An arginine on one of the target's helices gives this site its character: a long, positively charged side chain beside a mostly hydrophobic patch. The target is a DUF72 domain-containing protein from Rhodoferax sp. TS-BS-61-7, possibly just one domain of it, and the binder is a nanobody. All structures and binding outcomes here come from calculation, with nothing measured.

Target: MTVAQGTVLYRGTWLAPGRKFPDGSWFTPIFDKAVQYVGHTKYGLTPNQLESSIPFIFKTQVRREATFIVLEQSHIAAFERAYHPRAWQHEWLPEDIGKAIAMLPDSEGVVGFYRPVTEEYFFYDPSAEIDLVGKWEGMEALTELARVQPAEFE

Starting nanobody: QVQLVESGGGSVQPGESLRLSCQASGRSISRMAMAWYRQAPGKQRELVARIAITGITDYGDSAWGRFTISRDNTRNTVYLQMTSLNVEDTAVYYCNGFSIRLGATIEEDDYWGRGTQVTVSS

Predicted structure:
């Protein structure tokens, strides 16, 4: 699967104030999905992490034409069978799949994988493949979250 | 062509131990997840033990605490050490190899041996 240069991708997350680039590997072309991840990610934080971070929505662009492997749900099960599911270590498992794909024959030029079911791109090395073009941070990000999830936002 | 050949099956008495071997040929097991399955008469095939490419092991409920899977990549061989055998362990034991590769998409390769009989009887 080929993704054109300049394709816009978003990531919603929580990070220390003043961060200029996301530290994760997951990006979505759907803005409101990235906004929803601001709310969703909050539930995964420890109290100390929540106290020391603010919400972000990052806007990025694909730096150059890039090749992704389309990864269906059945393929995830195959990777889990081959490499063992450390599914309880959520962020670790996607990185292990990425490393496993990178070690396969004919994987040269592949920069990550795309999951159609979640509409998300995983990048092996986001800093090599994407450029930051904007962000919503702190109250700007919370304003977007309130728009997307008004009934649950207090 | 990838082949898996099981050996080490036989008849033993309850409480005894047995070690199964699975010799692979045609490809290195270093890039494969390896497993042992078993099938008793009239029952479905069930997972006994597996060892991932990473070396992480996992066991079926019936094998937990009694059986140990291991691999020797230099001999291209997978083992199942079975201890404290009981009559319910009587089955044909199958070696399985599993790998993935890039083709047009993600491709799965699944290899099976012919099996080796284990019989536990008094």
């Amino acid at each position: 699967m080929t993704v054109a240069q300049g394709t816009v991708l978003y990531r919603g997350t929580w990070l220390a104030p003043g961060r200029k680039f996301p530290d994760g590997s997951w990006f979505t072309p759907i803005f409101d999905k990235a906004v929803q991840y601001v709310g969703h990610t909050k539930y995964g934080l420890t109290p100390n992490q929540l106290e020391s971070s603010i919400p972000f929505i990052f806007k990025t662009q694909v730096r150059r034409e890039a090749t992704f492997i389309v990864l269906e749900q059945s393929h995830i099960a195959a990777f889990e069978r081959a490499y063992h599911p450390r599914a309880w270590q959520h962020e670790w498992l996607p990185e292990d799949i990425g490393k496993a794909i990178a070690m396969l024959p004919d994987s040269e030029g592949v920069v990550g994988f795309y999951r159609p079911v979640t509409e998300e791109y995983f990048f092996y090395d986001p800093s090599a493949e994407i450029d930051l073009v904007g962000k919503w941070e702190g109250m700007e990000a919370l304003t977007e979250l309130a728009r997307v999830q008004p009934a649950e936002f207090e | 062509q990838v082949q898996l050949v099981e050996s080490g099956g036989g008849s033993v008495q309850p409480g005894e131990s047995l070690r199964l071997s699975c010799q692979a040929s045609g490809r290195s097991i270093s890039r494969m997840a390896m497993a042992w399955y078993r099938q008793a008469p009239g029952k479905q095939r069930e997972l006994v033990a597996r060892i991932a490419i990473t070396g992480i092991t996992d066991y079926g409920d019936s094998a937990w605490g009694r059986f140990t899977i291991s691999r020797d990549n230099t001999r291209n061989t997978v083992y199942l050490q079975m201890t404290s055998l009981n009559v319910e362990d009587t089955a044909v034991y199958y070696c399985n190899g599993f790998s993935i590769r890039l083709g047009a998409t993600i491709e799965e390769d699944d290899y099976w041996g012919r099996g080796t009989q284990v019989t536990v009887s008094s």

Numbering runs sequentially along each chain, without an antibody scheme. That arginine is the target's Arg81. The nanobody's CDR3 covers it and the nearby His75, Ala78 and Phe79, while CDR2 follows target residues Ala82 to Arg86. All mutations are in the nanobody. Each mutant is built on and compared with the reference, the top design at that point.

### Mutant 1: N96L, I100V

In the N96L/I100V variant, predicted recognition of the target is far poorer than in the reference. In CDR3, Asn96 hydrogen-bonds to the target's Arg81, and Ile100 rests against its Ala78 and Phe79. Leucine cannot make that bond and valine has less reach, so either could be responsible. The mutant cannot be placed reliably on the target, leaving no new contacts to inspect.

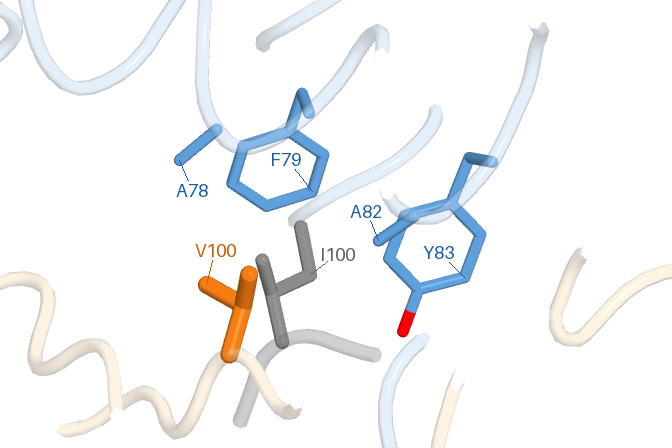
I100V near target Ala78, Phe79 and Tyr83, with the old side chain gray, the new one orange and target residues blue. In every panel, a dashed line is a polar contact in that particular model; the description keeps to bonds found in a majority of the models.

### Mutant 2: I56L, L102T, D110Q

The computed affinity conferred by I56L, L102T and D110Q trails the reference's badly, with no dependable binding mode. Ile56 in CDR2 touches the target's His84 and Arg86. In CDR3, Leu102 meets target Ile69, Leu104 and Ser107, and Asp110 forms a salt bridge with Arg81. Losing both hydrophobic bulk and a charge pair is a plausible cause.

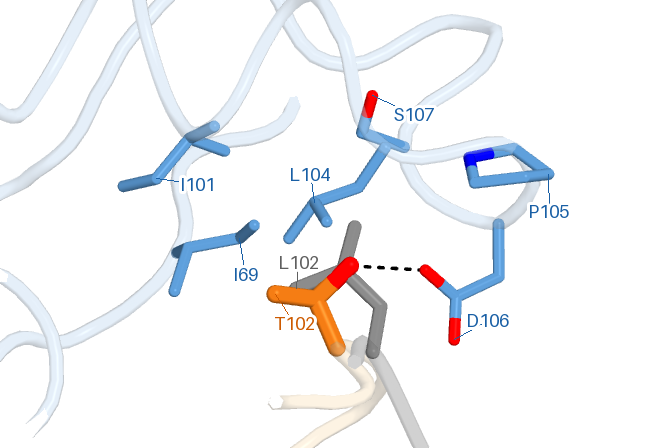
L102T beside target Ile69, Leu104 and Ser107.

### Mutant 3: A33E, I106L, E108I

Should A33E, I106L and E108I be made, recognition of the target is predicted to improve. Ala33 in CDR1 only touches the target's Ala82; glutamate keeps that contact and adds a salt bridge to Arg81. In CDR3, Leu106 retains isoleucine's contacts with target Ile69, His75 and Phe79 and gains a backbone hydrogen bond to His75. Ile108 extends from target Ala78 to Ser74 and His75, probably suiting this helix face better than a charged glutamate.

The nanobody's Asp110 loses its salt bridge, and its Arg50 now sits near the equally positive Arg81. The three mutations share the credit and become part of the reference.

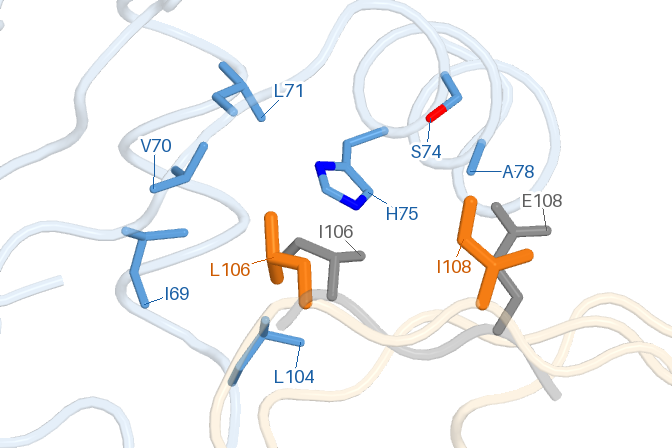
I106L and E108I against target Ile69, Ser74, His75 and Ala78.

### Mutant 4: E33Q, L102N, D110W

For E33Q with L102N and D110W, the model expects binding to fall steeply. Glutamine removes the charge that pairs with the target's Arg81, asparagine brings a polar amide toward its Ile69, and tryptophan adds bulk where Asp110 only grazes Arg81. Any of these might explain why no convincing complex emerges.

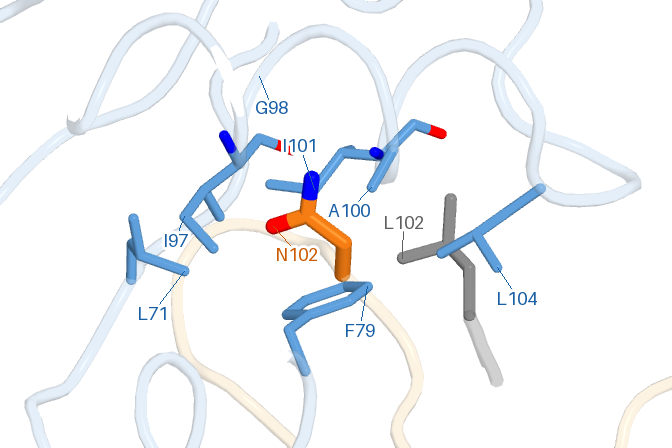
L102N overlaid on the reference pose, near target Leu71, Phe79 and Leu104.

### Mutant 5: F98Y, L102V

When F98Y and L102V are introduced, predicted binding is greatly weakened, and the nanobody's placement becomes uncertain. Phe98 in CDR3 lies across the target's Ala78, Arg81 and Ala82, where an added hydroxyl may lack room. Valine at 102 may fall short of target Ile69 and Ser107. Conservative swaps can evidently be costly together.

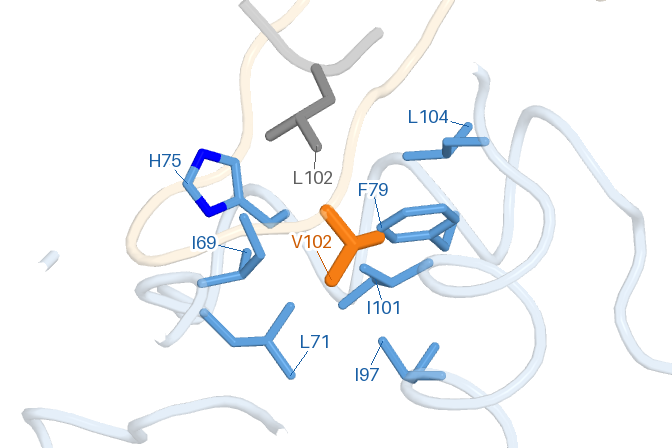
L102V overlaid on the reference pose, near target Ile69, Phe79 and Leu104.

### Mutant 6: R31I, R101V, A104G

Next to the reference, the R31I/R101V/A104G variant is predicted to bind better, and it takes over as the reference. Ile31 in CDR1 touches the target's Pro105, just as arginine does. CDR3 positions 101 and 104 make no lasting contact before or after. The contacts do not explain the gain, though reduced positive charge or altered loop flexibility could contribute.

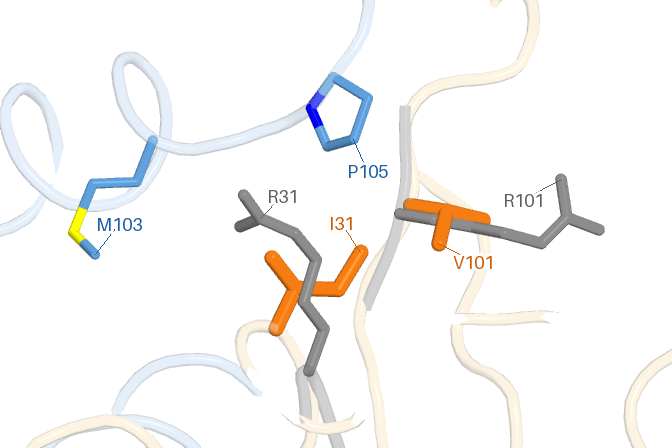
R31I and R101V, shown with target Met103 and Pro105.

### Mutant 7: R50I, I53K, L106T

In the R50I/I53K/L106T variant, modelled recognition is much poorer, without a trustworthy pose. Removing Arg50 should ease repulsion from the target's Arg81. However, lysine puts a charge where CDR2's Ile53 nestles against target Ala82 and Tyr83, and threonine offers the Ile69, His75 and Phe79 patch less hydrophobic surface than Leu106 does. Those costs may outweigh any relief.

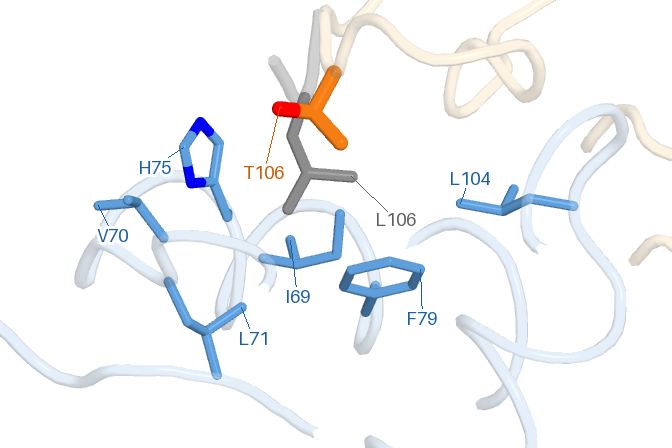
L106T overlaid on the reference pose, beside target Ile69, His75 and Phe79.

### Mutant 8: I53F, I108T

The predicted affinity conferred by I53F and I108T lags far behind the reference's, and the docking is unreliable. Ile53 makes a backbone-to-backbone hydrogen bond with the target's Ala82, which a bulky ring might pull apart. Threonine at 108 is smaller and more polar than the isoleucine covering target Ser74, His75 and Ala78.

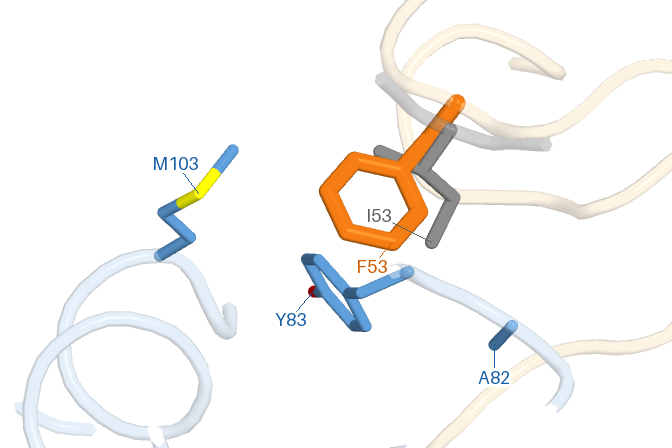
I53F overlaid on the reference pose, beside target Ala82, Tyr83 and Met103.

### Mutant 9: E33R, N96W, L102R

Should E33R, N96W and L102R be made, computed recognition deteriorates sharply. No credible pose results, but the chemistry suggests reasons. Arg33 would repel the target's Arg81 where glutamate attracts it, Trp96 could crowd the same residue, and Arg102 brings charge toward target Ile69.

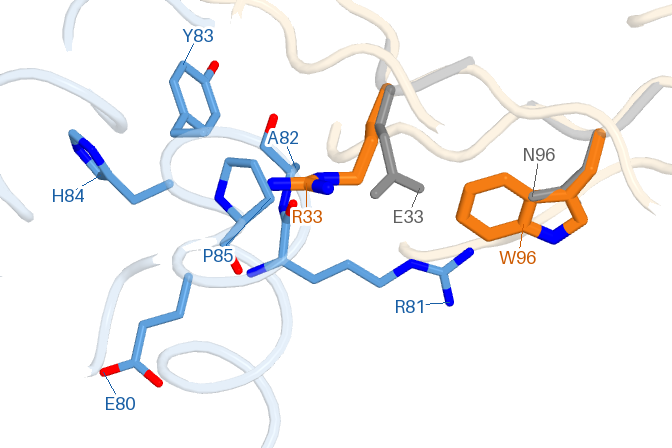
E33R and N96W overlaid on the reference pose, around target Glu80, Arg81 and Ala82.

### Mutant 10: R50K, I53V, L102F

For R50K with I53V and L102F, the model expects binding to hold about level. Lys50 no longer sits close to the target's Arg81 and just brushes Pro85. Val53 preserves the backbone bond and contacts with target Ala82 and Tyr83, adding Met103. Phe102 keeps target Ile69 and Ser107 and reaches Asp106 and Val110.

A compact, beta-branched residue at 53 and a large hydrophobic one at 102 therefore seem acceptable. The extra contacts bring no net gain, so the reference stays.

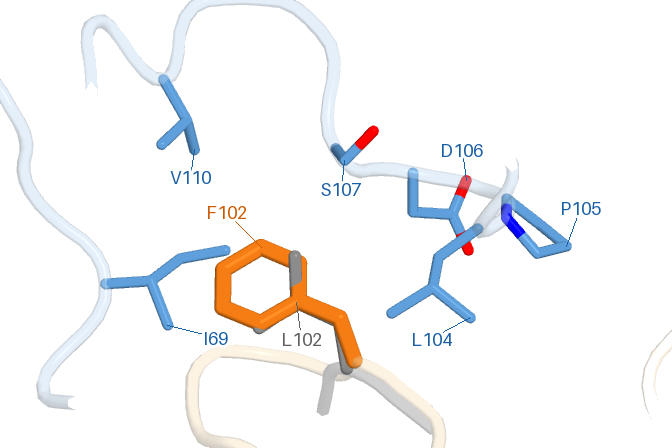
L102F among target Ile69, Asp106, Ser107 and Val110.

### Mutant 11: T57Y, I108T

When T57Y and I108T are introduced, predicted binding is weakened. Position 57 in CDR2 bonds to the target's Arg86 through its backbone, and tyrosine keeps that bond. Thr108 loses target Ser74 and His75 and only skims Ala78, while Leu106 comes away from Phe79. Asp110 regains its salt bridge with Arg81, but the looser hydrophobic fit probably matters more.

Mutant 8 also carries I108T and fares worse still, which suggests that I53F adds a penalty of its own.

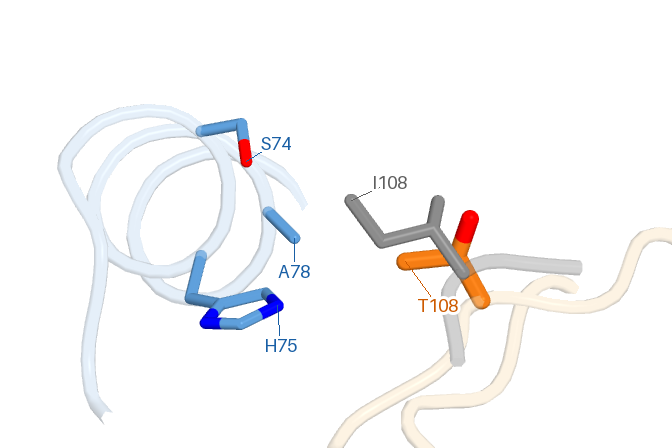
I108T beside target Ser74, His75 and Ala78.

### Mutant 12: I53L, T54V, L106S

Next to the reference, the I53L/T54V/L106S variant is expected to bind far worse, and it finds no well-defined position. Leucine moves the branch point at 53, valine removes the hydroxyl with which Thr54 bonds to the target's Tyr83 backbone, and serine strips hydrophobic bulk from 106. The last looks especially costly against target Ile69 and Phe79, though it is not isolated.

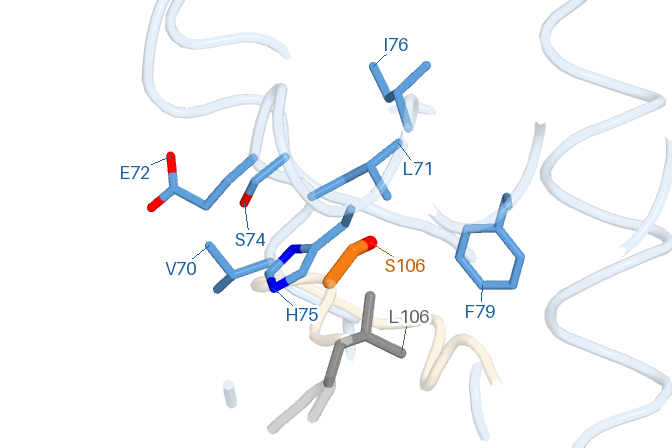
L106S overlaid on the reference pose, near target Leu71, His75 and Phe79.

### Mutant 13: E33A, F98L, I108V

In the E33A/F98L/I108V variant, predicted recognition is poorer than in the reference. Each side chain shrinks and gives something up: Ala33 the salt bridge to the target's Arg81, Leu98 the contact with Ala78, and Val108 those with Ser74 and His75. Leu106 also loses its backbone bond, and Ile31 leaves target Pro105. A new salt bridge from Asp58 to target Arg86 and a contact from Ile100 to target Leu104 apparently cannot compensate.

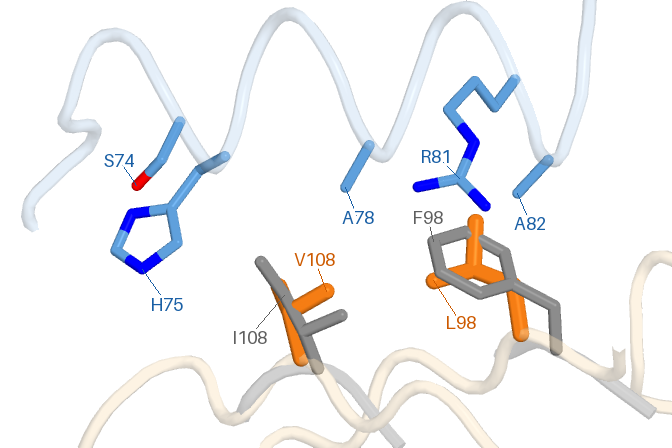
F98L and I108V along target Ser74, His75, Ala78, Arg81 and Ala82.

### Mutant 14: F98G, L106F, D110S

The modelled affinity conferred by F98G, L106F and D110S falls well short of the reference's, with no secure pose. Glycine removes the whole side chain covering the target's Ala78, Arg81 and Ala82, and phenylalanine may be too large for Leu106's niche. Asp110 has little contact to lose, making it a less likely culprit.

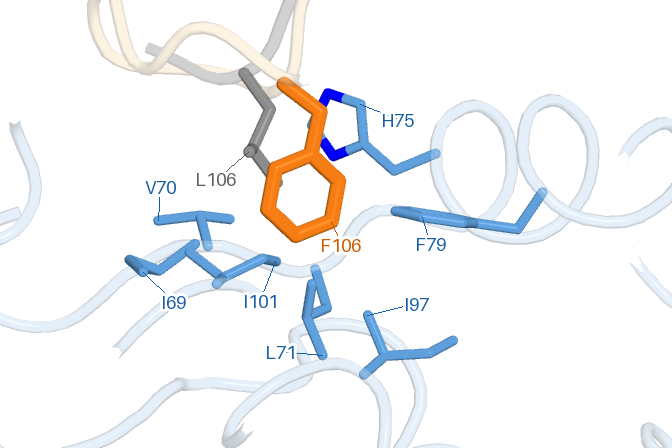
L106F beside target Ile69, His75 and Phe79.

### Mutant 15: R50Q, L106V, I108Q

Should R50Q, L106V and I108Q be made, recognition is predicted to deteriorate severely, leaving the binding mode unresolved. Valine shortens the reach toward the target's Ile69 and Phe79, and glutamine puts a polar group over its Ala78. As in mutant 7, any benefit from neutralizing position 50 may be hidden by the accompanying mutations.

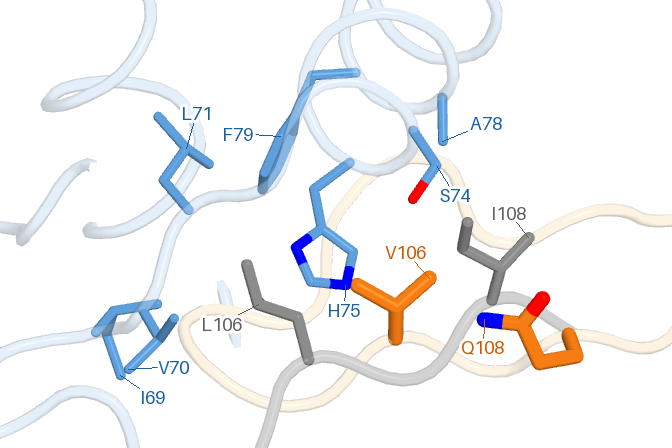
L106V and I108Q overlaid on the reference pose, near target Ile69, His75, Ala78 and Phe79.

### Mutant 16: T54G, D109Y

For T54G with D109Y, the model expects binding to stay roughly the same, and the reference is kept. Gly54 gives up both the hydrogen bond and the contact with the target's Tyr83. Position 109 in CDR3 stays off the target, while Asp110 recovers its salt bridge to Arg81. Thr54's bond thus looks dispensable or replaceable, so its loss alone is unlikely to explain mutant 12.

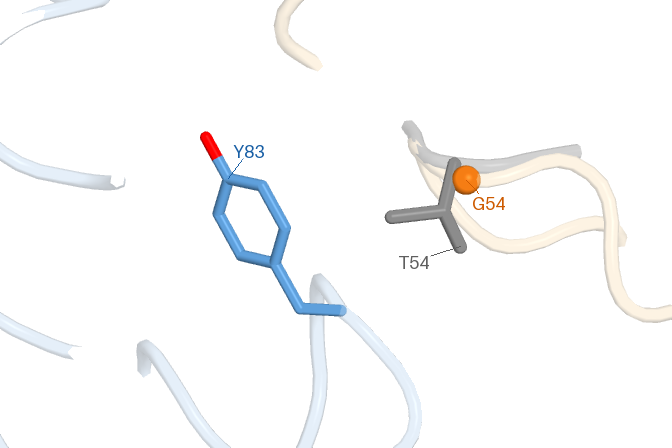
T54G next to target Tyr83.

### Mutant 17: I31G, G103R

When I31G and G103R are introduced, predicted binding is improved, and both are kept. Gly31 lets go of the target's Pro105, and CDR3 position 103 has no persistent contact with either side chain. Elsewhere, Glu33 settles against Arg81 and Leu102 regains target Leu104, while Phe98 loses Ala82. The benefit may come indirectly from loop shape, but the contacts do not establish a cause.

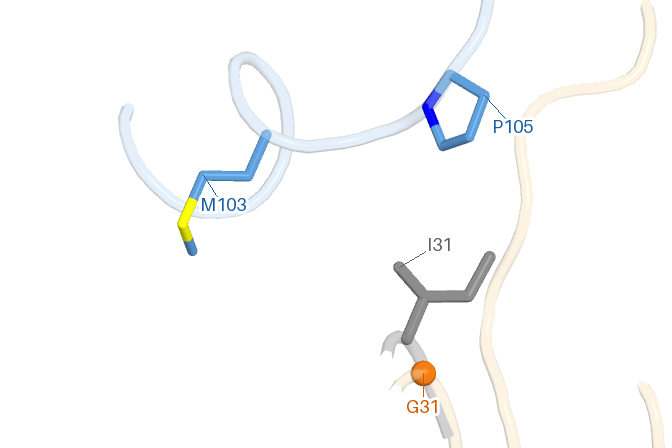
I31G, shown with target Met103 and Pro105.

### The resulting design

Mutant 17 is the best overall. It carries R31G, A33E, R101V, G103R, A104G, I106L and E108I, and is predicted to bind far better than the start, with moderate confidence in the interface.

Final nanobody: QVQLVESGGGSVQPGESLRLSCQASGRSISGMEMAWYRQAPGKQRELVARIAITGITDYGDSAWGRFTISRDNTRNTVYLQMTSLNVEDTAVYYCNGFSIVLRGTLEIDDYWGRGTQVTVSS

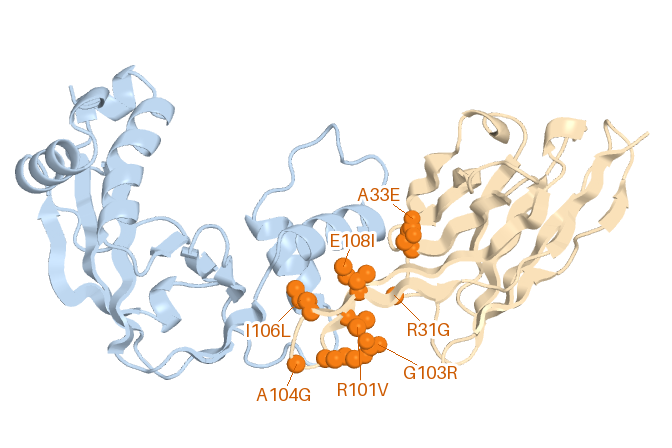
The whole final complex, with the target pale blue, the nanobody pale orange and side chains that differ from the start as orange spheres.

### What the predictions favor

Around the target's Arg81, the predictions favor a negative charge at nanobody position 33, with Asn96 as a hydrogen-bond partner and Phe98 alongside. Across the target's Ile69, His75, Ala78 and Phe79, they favor substantial hydrophobic side chains in CDR3: Ile100, leucine or phenylalanine at 102, Leu106 and Ile108. In CDR2, isoleucine or valine at 53 preserves the backbone bond to target Ala82, while position 57 holds Arg86 through its backbone. Thr54 and the Asp110 salt bridge look more negotiable, and loop positions with little or no contact are worth varying.

Avoid removing or reversing the charge at 33, shrinking 98, placing small or polar residues at 102, 106 or 108, and adding bulk or charge at 53. Every mutant combines mutations, so these preferences are inferred from patterns and remain untested one at a time.